Client: The target is a DUF736 family protein, possibly one domain of it: MSQIGSFTLSNDGTYTGTIKTLAIDAKARLVPSDPAATSDKAPDLRVIVSGVEIGAAWRRTSKEDRTYHSAKLDDPSFSAPIYANLFEGDDGKYALIWSR

The starting nanobody, numbered sequentially along its chain, is: QVQLVESGGGSVQAGGSLRLSCAASGSTLSDGIVGWFRQAPGKEREGVAALISSVNFRYYADSVKGRFTVSLDNAKNTVYLQMNSLKPEDTALYYCAAGRSMEGSPLDAEEYSYWGQGTQVTVSA

The predicted pose of the binder on its target:
Amino acid sequence: MSQIGSFTLSNDGTYTGTIKTLAIDAKARLVPSDPAATSDKAPDLRVIVSGVEIGAAWRRTSKEDRTYHSAKLDDPSFSAPIYANLFEGDDGKYALIWSR
Amino acid sequence: QVQLVESGGGSVQAGGSLRLSCAASGSTLSDGIVGWFRQAPGKEREGVAALISSVNFRYYADSVKGRFTVSLDNAKNTVYLQMNSLKPEDTALYYCAAGRSMEGSPLDAEEYSYWGQGTQVTVSA
Repeated sequence: MSQIGSFTLSNDGTYTGTIKTLAIDAKARLVPSDPAATSDKAPDLRVIVSGVEIGAAWRRTSKEDRTYHSAKLDDPSFSAPIYANLFEGDDGKYALIWSR
Repeated sequence: QVQLVESGGGSVQAGGSLRLSCAASGSTLSDGIVGWFRQAPGKEREGVAALISSVNFRYYADSVKGRFTVSLDNAKNTVYLQMNSLKPEDTALYYCAAGRSMEGSPLDAEEYSYWGQGTQVTVSA
């Protein structure tokens, strides 16, 4: 398991931070989706890097009724999608955790 | 092969503190995830705290956040749960668990392959 991102949450619901792997080292924003979205399957967040949407995230609820986000990063430059979870840490910051 | 042994349970009055220990043998806890779970009589087992060891990331159930702290002593291969400001609703059998990977939440029991026998914590009003 690796942490591939670190984010802070703003009052408007936007997460701002970085995504860092061997292939990616970029500032990123996780931006709330348009509230007019009509599908239950629509993502709750969009992942924006350099003005380009490279992924999305969906809110999940654990058995302890605590929320987190499941993220999918998928850009034409990737050989396969990257899946990771966004968790709130004990310091109020958010970690994007990748596991194989 | 992997064995987890909890200790440190007992009885305490509300507002008190306890520290649980979980000593591991047969595997290094620094390589995966370690979690604390609890089960009160008549209730389902629930995740309490977890440590993603490789990145030193701690994750807590909302009911214990700010009161409980999970930590790892690598030299002793032992994970701890420091429980402060205990409430009667914290009364339960507490389990240590270990796993190597995680697909969902670190508080979901399905993520864990190895389990201890549990240690009882009783909090009196």

Consultant: All structures and binding outcomes here are computed predictions rather than measurements.

Client: What does Gly104His + Ala109Arg do to the nanobody?

Consultant: It scores below the starting design. In CDR3, Gly104 makes a backbone hydrogen bond to the target's Asn85, while Ala109 has no steady contact. The variant cannot be placed reliably on the target. Histidine may crowd a spot suited to glycine, but either substitution could be responsible.

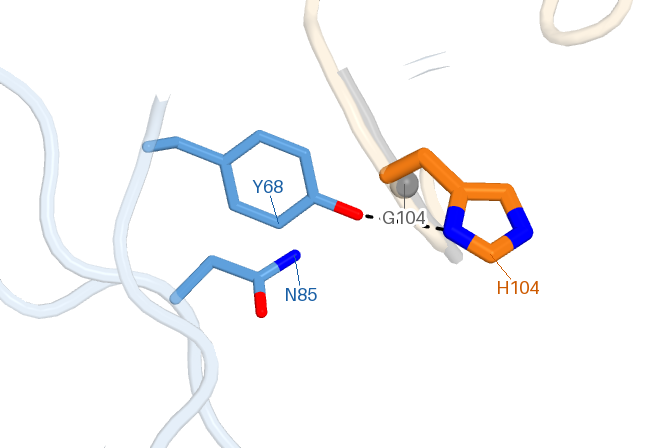
Gly104His beside target Tyr68 and Asn85, with the old side chain gray, the new one orange and target residues blue. Each close-up shows one of several predicted models, with close polar atoms joined by dashes; the discussion ignores those that don't recur across predictions.

Client: And Phe57Tyr?

Consultant: This also scores below the start. Phe57, in CDR2, rests against the target's Phe87, Glu88, Gly89 and Ala95. Tyrosine adds only a hydroxyl, yet the binding position becomes uncertain, and the contacts do not explain why.

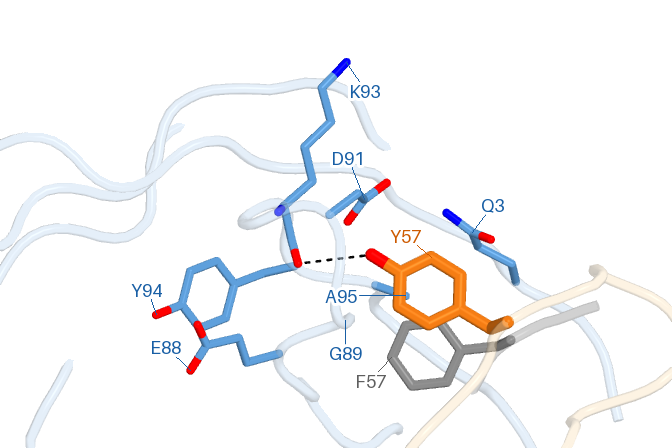
Phe57Tyr with target Gln3, Glu88, Gly89 and Ala95.

Client: How does Gly32Pro + Pro106Thr fare?

Consultant: The pair scores below the start. Gly32 in CDR1 only grazes target Met1, whereas Pro106 in CDR3 lies against target Phe87. No dependable complex emerges. Both substitutions alter backbone flexibility, so either loop might lose its shape.

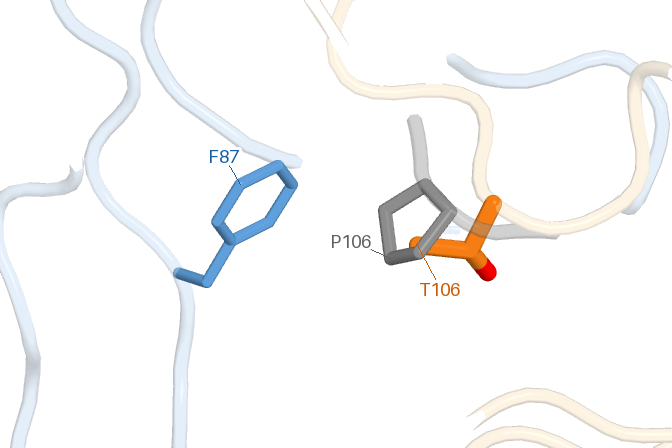
Pro106Thr beside target Phe87.

Client: What about Ser54Ala + Ser105Tyr?

Consultant: Its score falls below the start's. Ser54 in CDR2 hydrogen-bonds to the backbone of target Met1, and Ser105 in CDR3 touches target Tyr68. Alanine removes a hydroxyl and tyrosine demands much more room. Either could account for the poorly defined complex.

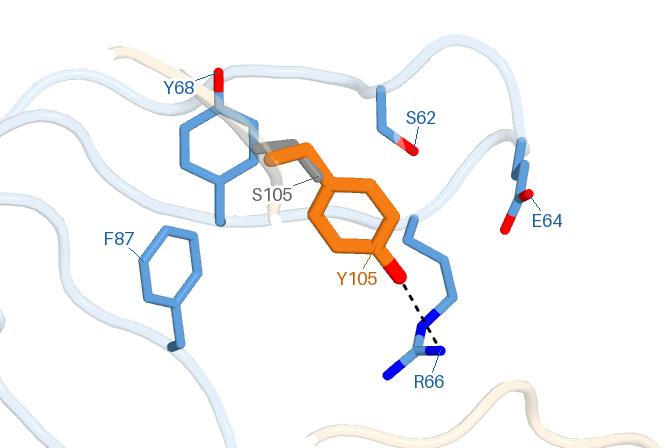
Ser105Tyr among target Ser62, Glu64, Arg66, Tyr68 and Phe87.

Client: How does Phe57Glu compare?

Consultant: It scores below the start, with no clear docking position. The ring that covered target Phe87 and Ala95 gives way to an acid near target Glu88. Lost packing and charge repulsion are both plausible costs.

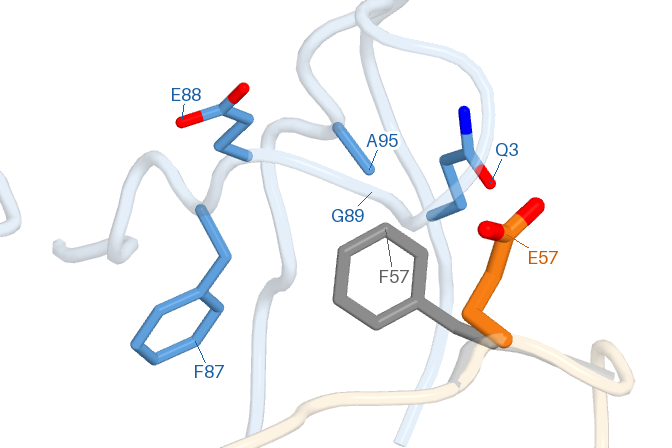
Phe57Glu laid onto the earlier design's pose, with target Phe87, Glu88, Gly89 and Ala95.

Client: And Phe57Trp + Tyr59Phe?

Consultant: The variant scores below the start. It enlarges the ring at 57 and removes the hydroxyl from Tyr59, which leans on target Arg66 and Phe87. The modelled fit becomes unreliable, so keeping both CDR2 positions aromatic is apparently not enough.

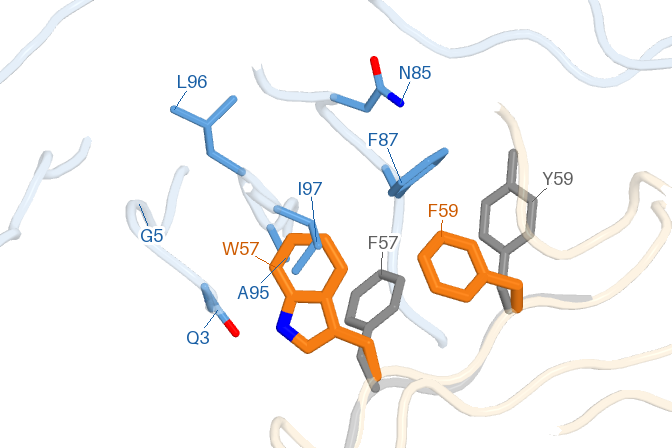
Phe57Trp + Tyr59Phe laid onto the earlier design's pose, with target Asn85, Phe87, Ala95 and Ile97.

Client: What happens with Arg100Tyr + Asp108Glu?

Consultant: That scores below the start too. In CDR3, the binder's Arg100 merely brushes target Met1, while Asp108 hydrogen-bonds to the backbone of target Lys63. Glutamate's extra length might misplace that bond, but with two substitutions and no trustworthy structure, this is conjecture.

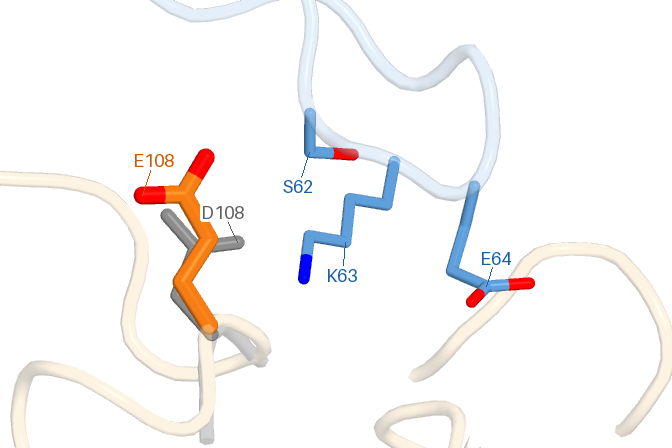
Asp108Glu near target Ser62, Lys63 and Glu64.

Client: What of Leu107Val + Glu110Arg?

Consultant: Together they score below the start. In CDR3, Leu107 lies against target Glu64, and Glu110 forms a salt bridge with target Lys63. Valine shortens the reach, and arginine would turn attraction into repulsion. The prediction settles on no firm arrangement.

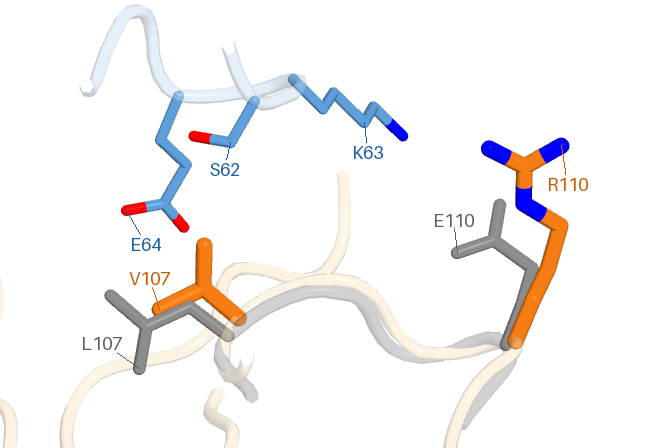
Leu107Val + Glu110Arg with target Ser62, Lys63 and Glu64.

Client: And Ser54Gly + Asp108Ser?

Consultant: The score is below the start's, and the placement is doubtful. Both original residues hydrogen-bond to target backbone, Ser54 at Met1 and Asp108 at Lys63. Trimming them may weaken anchors on opposite sides of the site, though their effects cannot be separated.

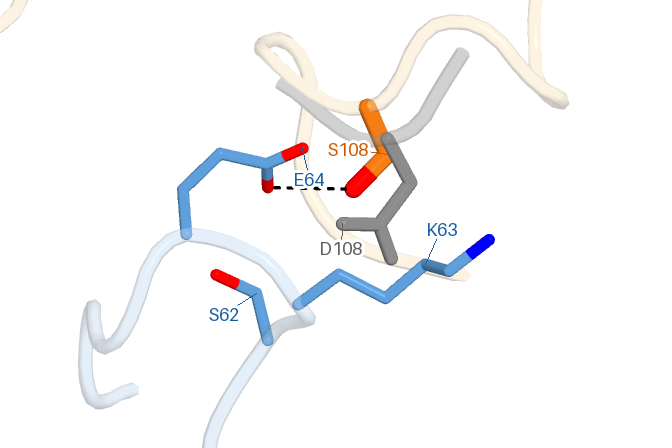
Asp108Ser beside target Ser62, Lys63 and Glu64.

Client: What does Glu103Lys + Ser105Ala give?

Consultant: It scores above the start and becomes the running best. Lys103 keeps the backbone hydrogen bond to target Asn85 and adds a bond to the backbone of target Arg100. Ala105 still touches target Tyr68 and now meets Ser62 as well. A longer reach at 103 and a small nonpolar group at 105 could each help.

Elsewhere, binder Tyr59 gains a hydrogen bond to target Arg66, and binder Met102 takes over from Ile52 against target Ile97. Binder Lys65 loses its salt bridge with target Glu88.

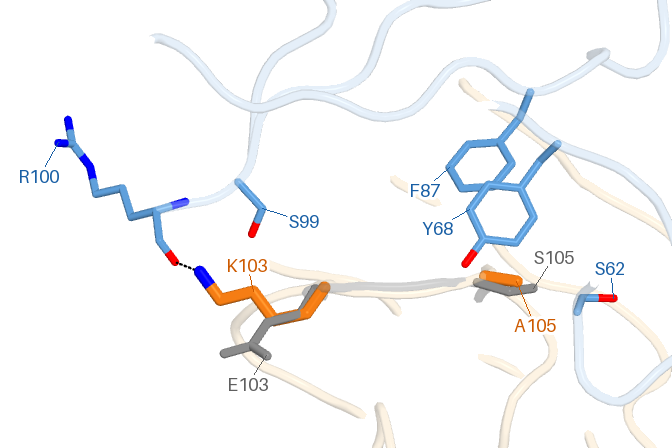
Glu103Lys + Ser105Ala with target Ser62, Tyr68, Phe87, Ser99 and Arg100.

Client: On that background, how does Phe57Tyr + Tyr59Leu do?

Consultant: It scores far below the running best, without a credible binding position. Phe57 was touching target Phe87, Gly89 and Ala95. Tyr59 lay against target Phe87 and Arg66, hydrogen-bonding to the latter, which leucine's side chain cannot do. Still, Phe57Tyr alone scored lower earlier, so leucine cannot take all the blame.

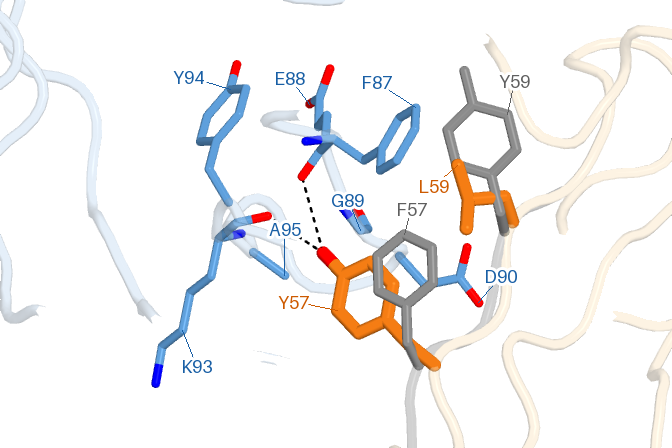
Phe57Tyr + Tyr59Leu with target Phe87, Glu88, Gly89 and Ala95.

Client: What about Leu107Glu?

Consultant: This one scores above the running best and is carried forward. Leucine simply rested against target Glu64. Glutamate retains that contact, touches and hydrogen-bonds to target Ser62, and forms a salt bridge with target Arg66. These polar partners probably suit an acid better than a hydrocarbon. The gain comes even though binder Tyr59 and Tyr60 lose their hydrogen bonds to Arg66, and Tyr59 leaves target Phe87.

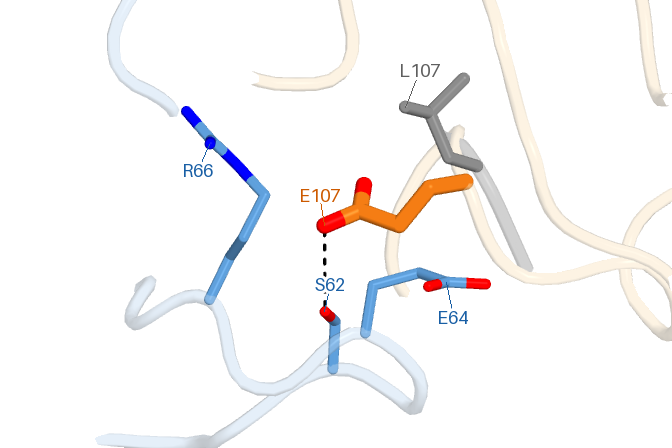
Leu107Glu among target Ser62, Glu64 and Arg66.

Client: And Arg100Lys + Pro106Arg?

Consultant: The result scores far below the running best, and no convincing complex forms in the prediction. Binder position 100 stays positive and had little contact with target Met1. Replacing Pro106 is more drastic, putting a flexible, charged chain where a rigid ring met target Phe87. That makes it the likelier cause, though unproven.

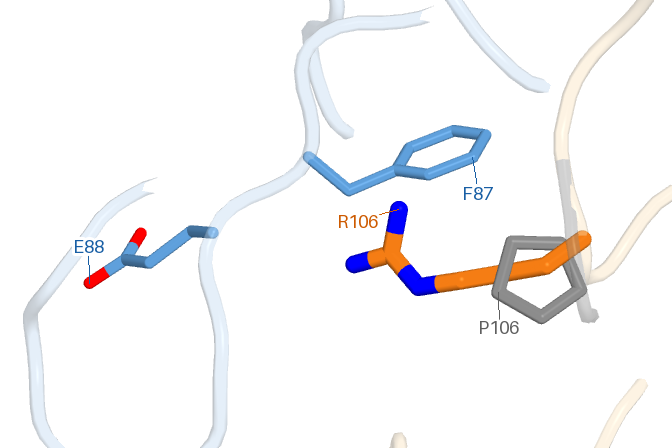
Pro106Arg near target Phe87 and Glu88.

Client: How does Val55Gln + Glu107Ser turn out?

Consultant: It scores far below the running best. Val55 in CDR2 sits against target Ser2 and Gln3, and glutamine makes it longer and polar. Serine at 107 cannot supply the salt bridge to target Arg66. Either might explain why the nanobody's position is left unresolved.

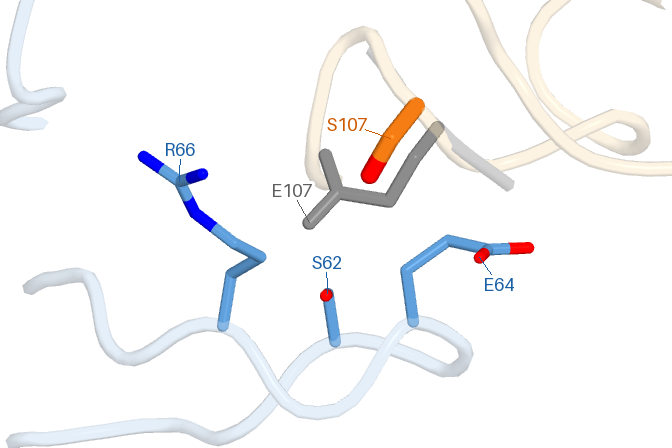
Glu107Ser with target Ser62, Glu64 and Arg66.

Client: What does Asp108Phe do?

Consultant: Alone, it scores far below the running best, with no reliable fit. Asp108 nestles against target Ser62 and Lys63 and bonds to the latter's backbone. A phenyl ring is bulkier and cannot make that bond. Alongside the paired glutamate and serine variants, this suggests that a short acid matters here.

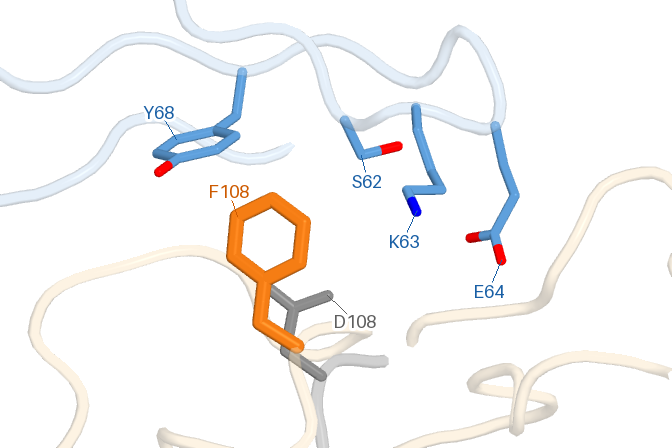
Asp108Phe beside target Ser62, Lys63, Glu64 and Tyr68.

Client: And Val55Ile + Gly99Ala?

Consultant: The pair scores above the running best, and both substitutions are kept. Ile55 preserves the contacts with target Ser2 and Gln3 and extends to target Ile97, plausibly adding hydrophobic packing. Ala99 in CDR3, like the glycine, hardly reaches target Met1. It might steady the loop, so the credit cannot be assigned.

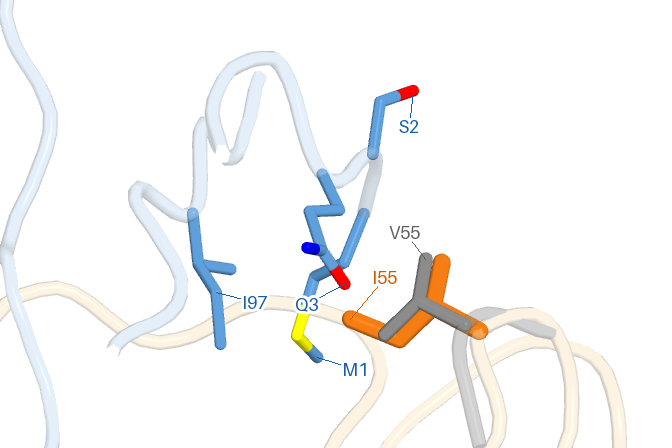
Val55Ile with target Met1, Ser2, Gln3 and Ile97.

Client: What about Phe57Tyr + Ser101Asn?

Consultant: It scores above the running best and replaces it. Tyr57 stays against target Phe87, Gly89 and Ile97, gives up packing with Glu88 and Ala95, and hydrogen-bonds to Arg66 and the backbone of Glu88. In CDR3, Ser101 only skimmed the target, whereas Asn101 hydrogen-bonds to its Ser99 and rests on its Arg100. Binder Ala105 also reaches target Phe87, while binder Arg58 and Tyr60 lose contact with target Asp90.

Tyrosine at 57 scored lower in two earlier variants, so its value may depend on Asn101 or on the substitutions accumulated since.

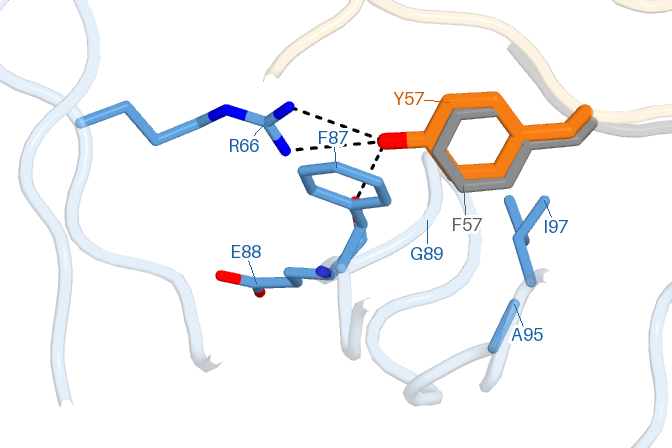
Phe57Tyr with target Arg66, Phe87, Glu88, Gly89, Ala95 and Ile97.

Client: Which design is best overall?

Consultant: That one, carrying Val55Ile + Phe57Tyr + Gly99Ala + Ser101Asn + Glu103Lys + Ser105Ala + Leu107Glu. It scores far above the start, with a confidently predicted interface.

Its sequence is: QVQLVESGGGSVQAGGSLRLSCAASGSTLSDGIVGWFRQAPGKEREGVAALISSINYRYYADSVKGRFTVSLDNAKNTVYLQMNSLKPEDTALYYCAAARNMKGAPEDAEEYSYWGQGTQVTVSA

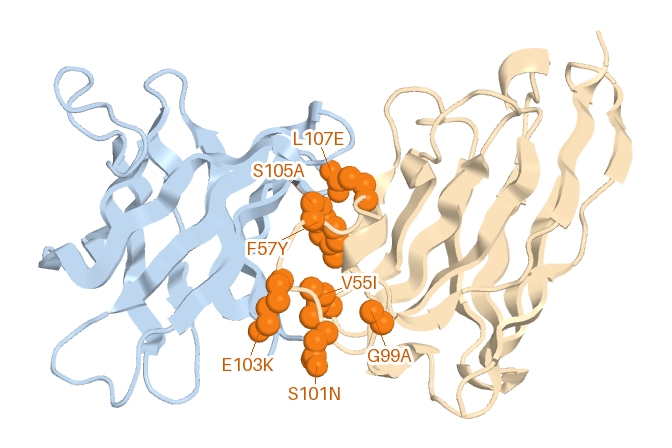
The final complex, with the target pale blue, the binder pale orange and side chains that differ from the start as orange spheres.

Client: So what does this target want from a binder?

Consultant: The predictions favor nonpolar packing on its Met1, Phe87 and Ile97, bordered by hydrogen bonds. On the binder, that means isoleucine at 55, an aromatic ring at 57, Met102, a small residue at 105 and Pro106. Tyrosine at 57 adds polar contacts, but was favored only in the final combination.

Around the target's Ser62, Lys63 and Arg66, the predictions favor binder acids: glutamate at 107 for the salt bridge and aspartate at 108 for the backbone bond. These two positions have the clearest evidence, from single substitutions. Binder Tyr59 also rests on target Arg66, while Asn101 and Met102 bond to target Ser99, and the backbone of Lys103 to target Asn85.

They argue against an acid at binder position 57 or a bulky ring at 108. More tentatively, because the evidence comes from pairs, avoid enlarging 104 or 105, shortening 107, or replacing Ser54, Tyr59 or Pro106.